# Redesigning a minibinder against a Panacea domain protein

The target is the antitoxin SocA-like Panacea domain-containing protein from Ligilactobacillus.

Target sequence: MKKFELQNPFAVANFIIDFAMGKGNPVTNLKLQKIMFFLQGYCLSKYEAPLIDGNFSKWRYGPVEEDVYRKFKNNGATPITYEYKEAIIKDGIICVYPIRMDDNVLNSGIANEFEKIVEKLIDIEPWKLVEITHSHFSWRNYADEIYVHEARDYTNEEIKSCFIDNEVELVGEYDE

Starting binder sequence: QINPNFLQNLESFEEYLRREWRRAKKAGDKKKEKESKRILEEYLKFTKALLKFMKAFDKQMNELEENQ

Here is the predicted structure of the unmutated complex.
């Protein structure tokens, strides 16, 4: 049974950003958010465990991990071509480091599964990704609350349900 | 095909307007709160109509391509 620990949301974001840059197709903040959500749903569905140590909010343009969104908002609508780096103070000196997923995840077959998913998703038009998330019952049933910005965050059960019933074709097979 | 940055711009400006409303509300400035809420509500109505148009336009273009 494959097991992995929860990953820092910025580590997952950086993985997506780096892969997309390597394919010559960098992502905007909006698209990054959707891809993060699909990776979370994939892990919840296939491995019955979340990948991302964070929550997804129900916004008008689909699910958003707000901490990651907020850190990249200054990039505006421009595709993201840099990694999130964390600043720490060590002995009065500011050190800045990129955040990475754990080596045991990156050096495993699970990372290859993530790359396959990201590769498919970076070629999909942003509006289509948004429409897919709007079709999920966990989003659509709260559309009125989302419109007034009063909807609660997704639960992991809600996210998992999005990928068992509706998204198998986008993220690959669940059979092994 | 719609410019991929377009949706991000709509979302970012909505978040800016919501932040302005929340700031005015927290500060207790009732005049600014009322004005910023009105502006936000008009923007929400505008973008709702725009998104409906974009969905209808995108559907029509896909149908034309499939019929060729």
């Amino acid at each position: 049974m494959k097991k992995f620990e929860l990953q820092n949301p910025f580590a997952v974001a950086n993985f997506i950003i780096d892969f997309a840059m390597g394919k010559g197709n960098p992502v905007t903040n909006l698209k990054l958010q959707k891809i993060m959500f699909f990776l979370q749903g994939y892990c919840l569905s296939k491995y019955e465990a979340p990948l991302i140590d964070g929550n997804f909010s129900k916004w008008r343009y689909g699910p958003v991990e707000e901490d990651v969104y907020r850190k990249f908002k200054n990039n505006g609508a421009t595709p993201i071509t840099y990694e999130y780096k964390e600043a720490i103070i060590k002995d009065g000196i500011i050190c800045v480091y990129p955040i990475r997923m754990d080596d045991n995840v990156l050096n495993s077959g699970i990372a290859n599964e993530f790359e396959k998913i990201v590769e498919k998703l970076i070629d999909i038009e942003p509006w289509k990704l948004v429409e897919i998330t709007h079709s999920h019952f966990s989003w659509r049933n709260y559309a009125d609350e989302i419109y007034v910005h009063e909807a609660r965050d997704y639960t992991n059960e809600e996210i998992k349900s999005c990928f068992i019933d509706n998204e198998v074709e986008l993220v690959g097979e669940y059979d092994e | 095909q719609i410019n991929p940055n377009f949706l991000q711009n709509l979302e970012s400006f909505e978040e800016y307007l919501r932040r302005e409303w929340r700031r005015a509300k927290k500060a207790g400035d009732k005049k600014k709160e009322k004005e910023s809420k009105r502006i936000l509500e008009e923007y929400l109505k505008f973008t709702k109509a725009l998104l409906k148009f974009m969905k209808a336009f995108d559907k029509q273009m896909n149908e034309l391509e499939e019929n060729q």

All structures and binding outcomes here are computed predictions, and none is measured in an assay.

## 1. Q1M, L7V and L10M

Bottom line on Q1M, L7V and L10M: poorer predicted binding than the starting design. The binder's N-terminal glutamine becomes hydrophobic, and two leucines in helix 1 give way to a shorter valine and a more flexible methionine. Neither design is placed reliably on the target, so contacts cannot explain the difference. The starting design remains the template, the best design so far, on which the next variant is built.

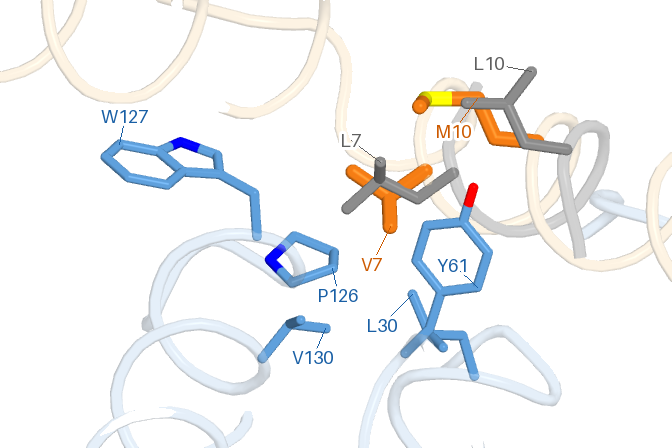
L7V and L10M are shown with old side chains in gray, new ones in orange, and target residues including Leu30, Tyr61 and Trp127 in blue. In every panel, a dashed line is a polar contact in that particular model; the text counts only contacts that most of the models share.

## 2. Q1M, R18Y and K55L

The variant with Q1M, R18Y and K55L is annotated as lowering predicted affinity. Besides altering the N-terminus, it replaces a positive charge in each binder helix with an aromatic or aliphatic side chain. There is still no dependable binding mode, and the effects cannot be separated. The template stays.

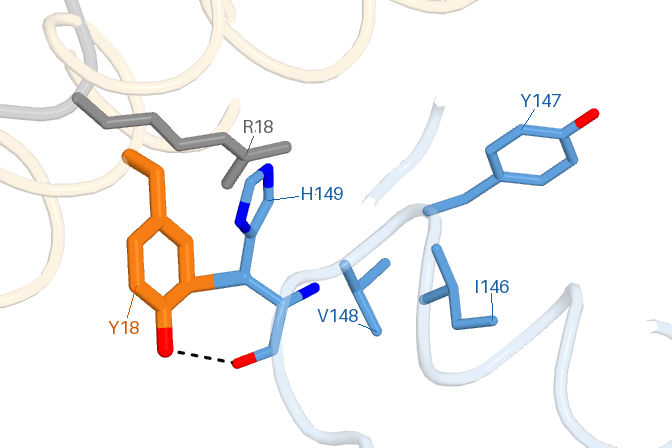
R18Y is shown with target Ile146, Tyr147, Val148 and His149.

## 3. E14W

If E14W goes ahead, the template is expected to remain the better binder. A bulky indole replaces a carboxylate in helix 1, but neither design docks convincingly, so the cause is unclear. The binder keeps Glu14.

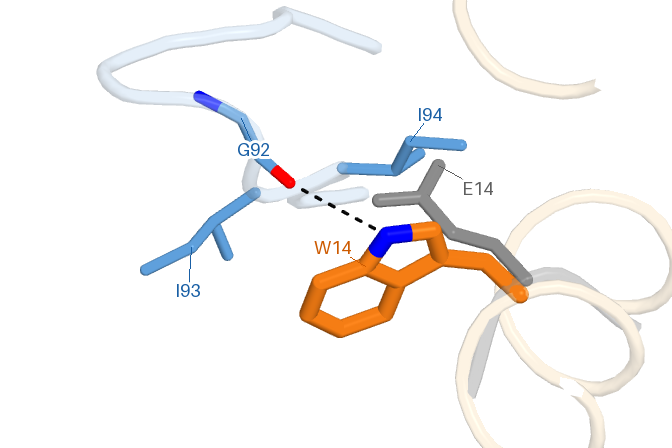
E14W is shown with target Gly92, Ile93 and Ile94, the old binder superimposed on the new pose.

## 4. R19Q

Relative to the template, R19Q gives a better predicted binder. The complex now takes on a credible arrangement, with binder Gln19 in helix 1 just grazing target Arg70. So faint a contact is unlikely to contribute much, and the benefit more plausibly comes from removing repulsion between arginines. This variant becomes the template.

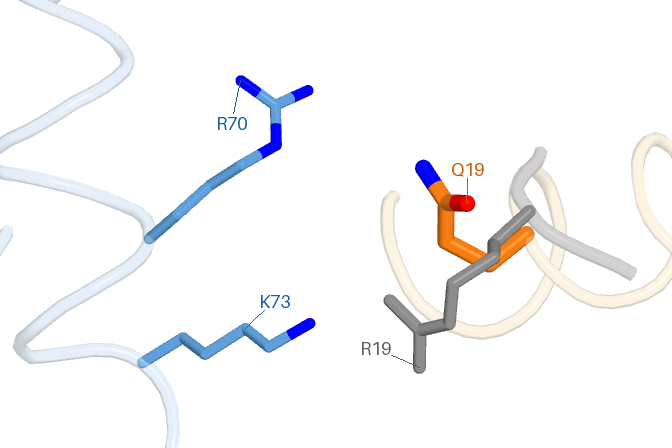
R19Q is shown with target Arg70 and Lys73.

## 5. R18Y and K59R

Bottom line on R18Y with K59R: improved predicted binding. Binder Tyr18 rests against target His149, as the arginine did, while position 59 in helix 2 makes no lasting contact in either form. Elsewhere, binder Glu14 gains packing and a hydrogen bond with His149, and binder Ser12 gains a hydrogen bond to target Tyr69. An aromatic neighbour may help settle helix 1 against the histidine, though neither change is isolated. Both are carried forward.

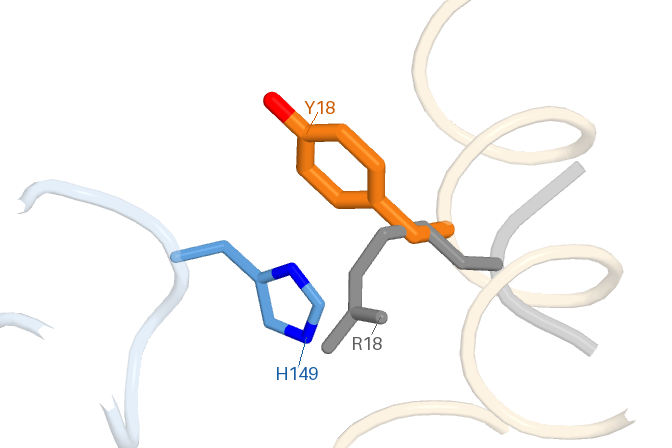
R18Y is shown with target His149.

## 6. E15D and T47S

The variant with E15D and T47S is annotated as affinity-lowering in the prediction. In helix 1, the shorter Asp15 keeps the salt bridge to target Arg70 and the contact with target Trp59, but no longer reaches Tyr69. In helix 2, Ser47 preserves the hydrogen bond to target Arg60 while giving up threonine's methyl group. Trimming either side chain could account for the loss. The template is unchanged.

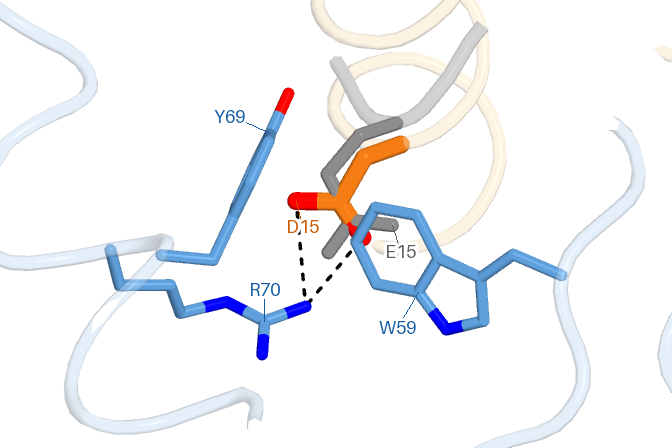
E15D is shown with target Trp59, Tyr69 and Arg70.

## 7. E11D

With E11D, the variant is expected to bind far more poorly than the template. Binder Glu11, in helix 1, lies against target Trp59 and Tyr61, and with aspartate there the binder has no reliable placement at all. The charge is the same, which suggests that glutamate's extra methylene is needed to reach the rings. Aspartate's lower helix propensity may add to the cost. Glu11 stays.

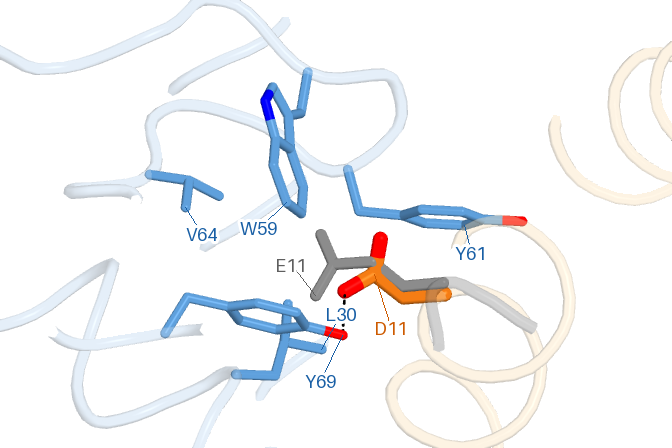
E11D is shown with target Leu30, Trp59, Tyr61, Val64 and Tyr69.

## 8. Q8E, K48D and D58N

Relative to the template, Q8E, K48D and D58N together make a better modelled binder. In helix 1, Glu8 retains glutamine's contacts with target Leu30 and Ala77, including the hydrogen bond to the Leu30 backbone. It adds packing and a hydrogen bond with target Thr28, whose hydroxyl is a suitable partner for a carboxylate.

In helix 2, Asp48 sits against target Tyr147 as the lysine did, and Asn58 meets target Trp127 more lightly than the aspartate. Binder Ser12 loses its hydrogen bond to target Tyr69. The Thr28 contact is the most visible gain, but credit belongs to the set, and all three changes enter the template.

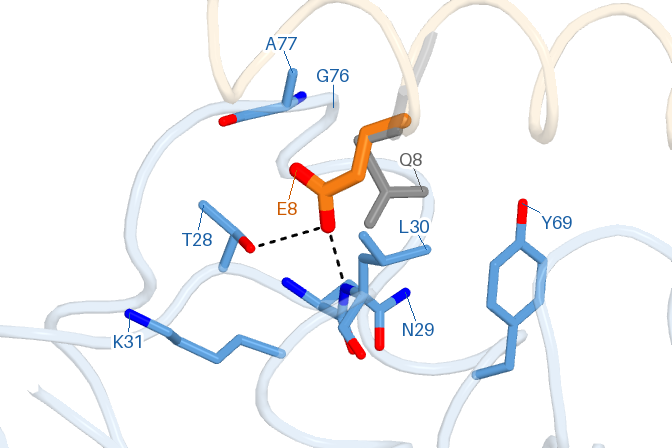
Q8E is shown with target residues including Thr28, Leu30 and Ala77.

## 9. E11F

Bottom line on E11F: much poorer predicted binding. A phenyl ring might seem a natural partner for target Trp59 and Tyr61, yet the binder loses its defined binding mode. The space that holds a slender, flexible glutamate probably cannot take a rigid ring, and the lost charge may also matter. The change is dropped.

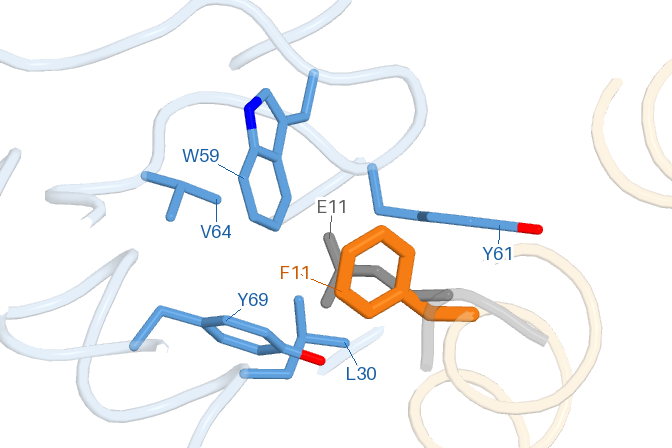
E11F is shown with target residues including Trp59, Tyr61 and Tyr69.

## 10. S12M and E14T

The variant with S12M and E14T is annotated as sharply lowering computed affinity. Binder Glu14 forms a salt bridge with target Arg60 and a hydrogen bond with target His149, whereas the short, neutral Thr14 only brushes Arg60 and Tyr61. Binder Met12 reaches target Gly76 in place of serine's faint contact with Tyr69.

Target Arg60 finds other partners in binder Asp48 and the Leu44 backbone, while the backbone of binder Lys45 loses its hydrogen bond to target Tyr147. Losing the Glu14 interactions is a likely cause, although Met12 may contribute. Neither change is kept.

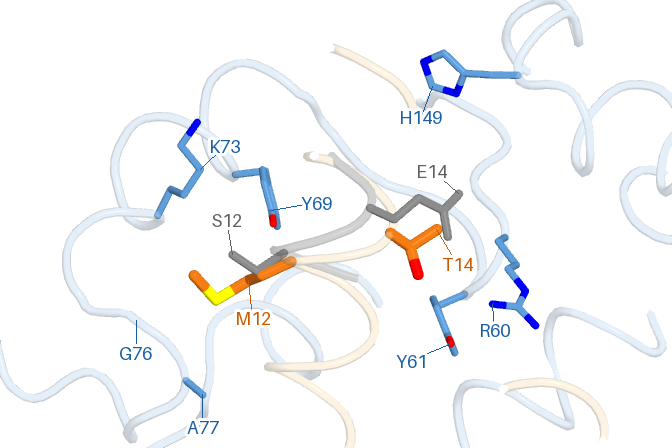
E14T and S12M are shown with target residues including Arg60, Tyr69, Gly76 and His149.

## 11. E11D

If E11D goes ahead on the present template, predicted binding again falls steeply. The contacts of binder Glu11 with target Trp59 and Tyr61 give way to an uncertain placement, as in variant 7. The changes adopted since then apparently do not compensate for the shorter side chain, and the template stands.

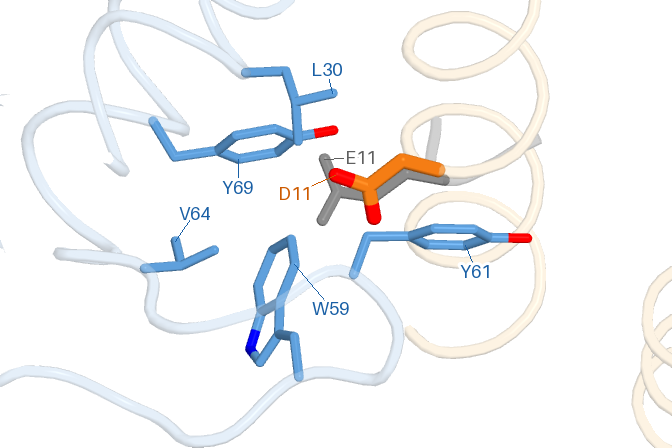
E11D is shown with target residues including Trp59 and Tyr61.

## 12. N5G

Relative to the template, N5G yields a better predicted binder. Asn5, in the binder's N-terminal loop, leans on target Ala77, which glycine hardly reaches. Binder Pro4 also loses contact with target Pro126. These reduced contacts do not explain the gain, though glycine's backbone freedom might ease the entry into helix 1. N5G is carried forward.

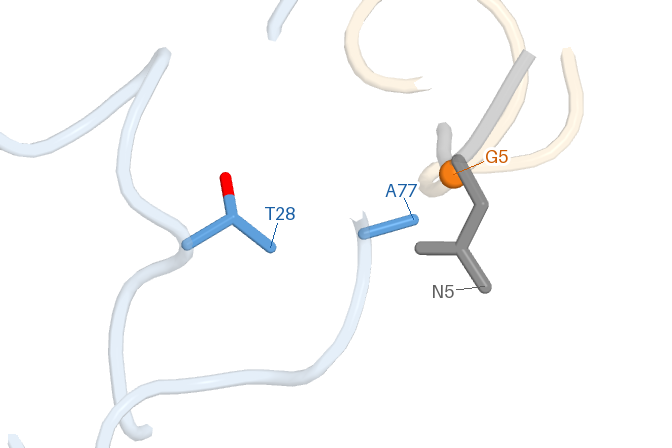
N5G is shown with target Thr28 and Ala77.

## 13. L10Y and E11M

Bottom line on L10Y with E11M: poorer modelled binding. Binder Met11 keeps the contacts with target Trp59 and Tyr61 and extends to Leu30 and Tyr69, but binder Tyr10 only skims Tyr61, against which leucine sat firmly. Binder Pro4 regains target Pro126, and hydrogen bonds appear from binder Glu8 to the target Leu30 backbone and from the binder Leu44 backbone to target Arg60.

A wider set of contacts is therefore no guarantee of improvement. The cost may lie in the looser fit at position 10, the missing carboxylate at position 11, or both. The template keeps Leu10 and Glu11.

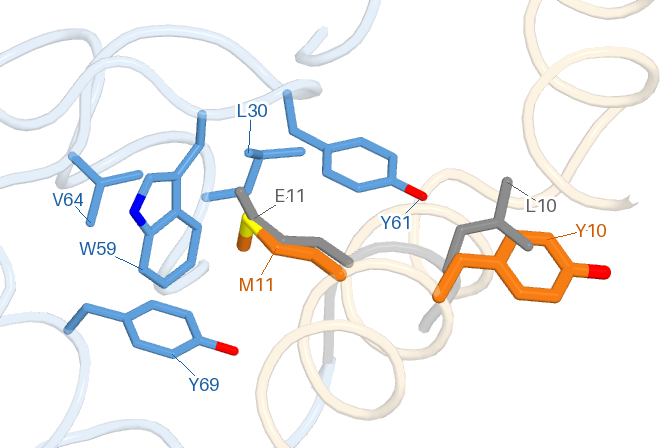
E11M and L10Y are shown with target Leu30, Trp59, Tyr61, Val64 and Tyr69.

## 14. F6V and K55L

The variant with F6V and K55L is annotated as enhancing predicted affinity. In helix 2, Lys55 makes only glancing contact with target Glu131 and His134, whereas Leu55 settles against target Trp127, a good match between an aliphatic side chain and an indole. Binder Arg59 gains a salt bridge to Glu131, and binder Glu11 and Leu44 reach target Tyr69 and His149, respectively.

Position 6 in helix 1 has no persistent target contact before or after. Leu55 thus offers the readier explanation, but an indirect effect of Val6 cannot be excluded. Both join the template.

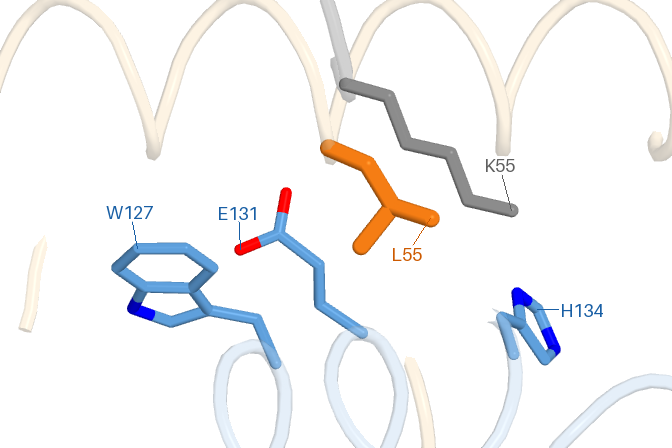
K55L is shown with target Trp127, Glu131 and His134.

## 15. P4A, S12G, E15D and M54I

If P4A, S12G, E15D and M54I go ahead, the template is predicted to be outperformed. Here binder Glu15 lies against target Trp59 and Tyr69 without a salt bridge. Asp15 keeps Trp59, gives up Tyr69 and pairs with target Arg70. Binder Gly12 retains serine's faint contact with Tyr69 but not with target Lys73, and binder Glu11 loses Tyr69. Positions 4, in the loop, and 54, in helix 2, make no sustained target contact.

The salt bridge may help, but E15D is also part of the poorer variant 6, so its value may depend on context, or the accompanying changes may decide both outcomes. All four are adopted.

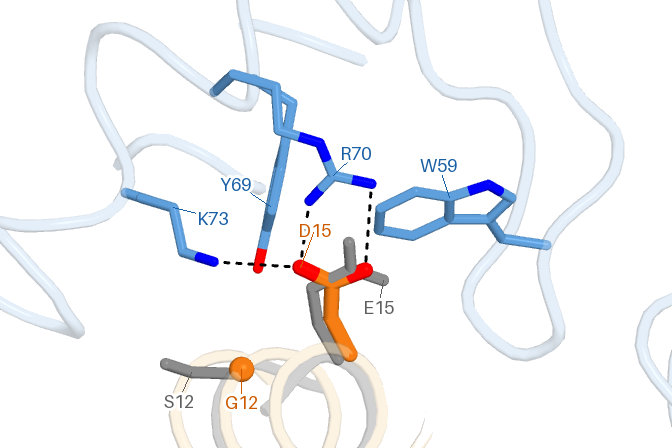
E15D and S12G are shown with target Trp59, Tyr69, Arg70 and Lys73.

## 16. E14I and Q19E

Relative to the template, E14I with Q19E makes a far poorer predicted binder. The complex no longer has a trustworthy arrangement. Isoleucine cannot reproduce the salt bridge and hydrogen bond that binder Glu14 makes with target Arg60 and His149, and any attraction between binder Glu19 and target Arg70 fails to rescue it. The changes are not separated, but the result fits the other replacements of Glu14. The template is retained.

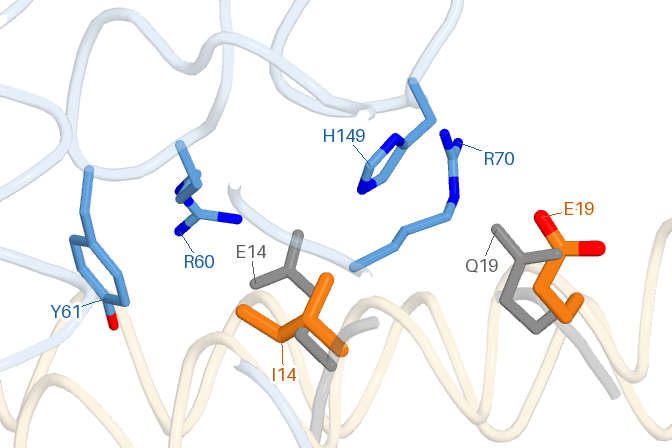
E14I and Q19E are shown with target Arg60, Tyr61, Arg70 and His149.

## The best design and what the target favors

Variant 15 is the best design overall, with far better predicted binding than the start and a confidently modelled interface. It carries P4A, N5G, F6V, Q8E, S12G, E15D, R18Y, Q19 from R19Q, K48D, M54I, K55L, D58N and K59R.

Final sequence: QINAGVLENLEGFEDYLYQEWRRAKKAGDKKKEKESKRILEEYLKFTDALLKFILAFNRQMNELEENQ

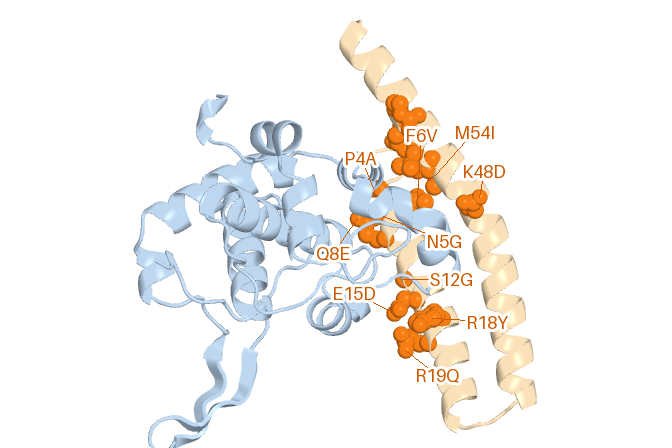
The final complex is shown with the target in pale blue, the binder in pale orange, and side chains that differ from the start as orange spheres.

The predictions favor an acidic face on binder helix 1: Glu8 hydrogen-bonded to target Thr28, Glu11 lying against target Trp59 and Tyr61, Glu14 bridging target Arg60 and His149, and an acid at position 15 paired with target Arg70. Alongside these, binder Leu7 and Leu10 cover target Tyr61, and binder Tyr18 meets His149.

On helix 2, they favor hydrophobic packing supported by polar contacts. Binder Leu44, Leu51 and Leu55 rest on target Tyr147, Tyr61 and Trp127, respectively. Binder Thr47 hydrogen-bonds to target Arg60, while binder Asp48 and the Lys45 backbone engage Tyr147. Binder Asn58, Arg59 and Asn62 gather around Trp127, with Arg59 also pairing with target Glu131.

The predictions argue against arginine at binder position 19 and against shortening Glu11 or making it aromatic. Every variant that replaces Glu11 or Glu14 fares worse, even when it gains other contacts, so these glutamates are the first side chains to preserve.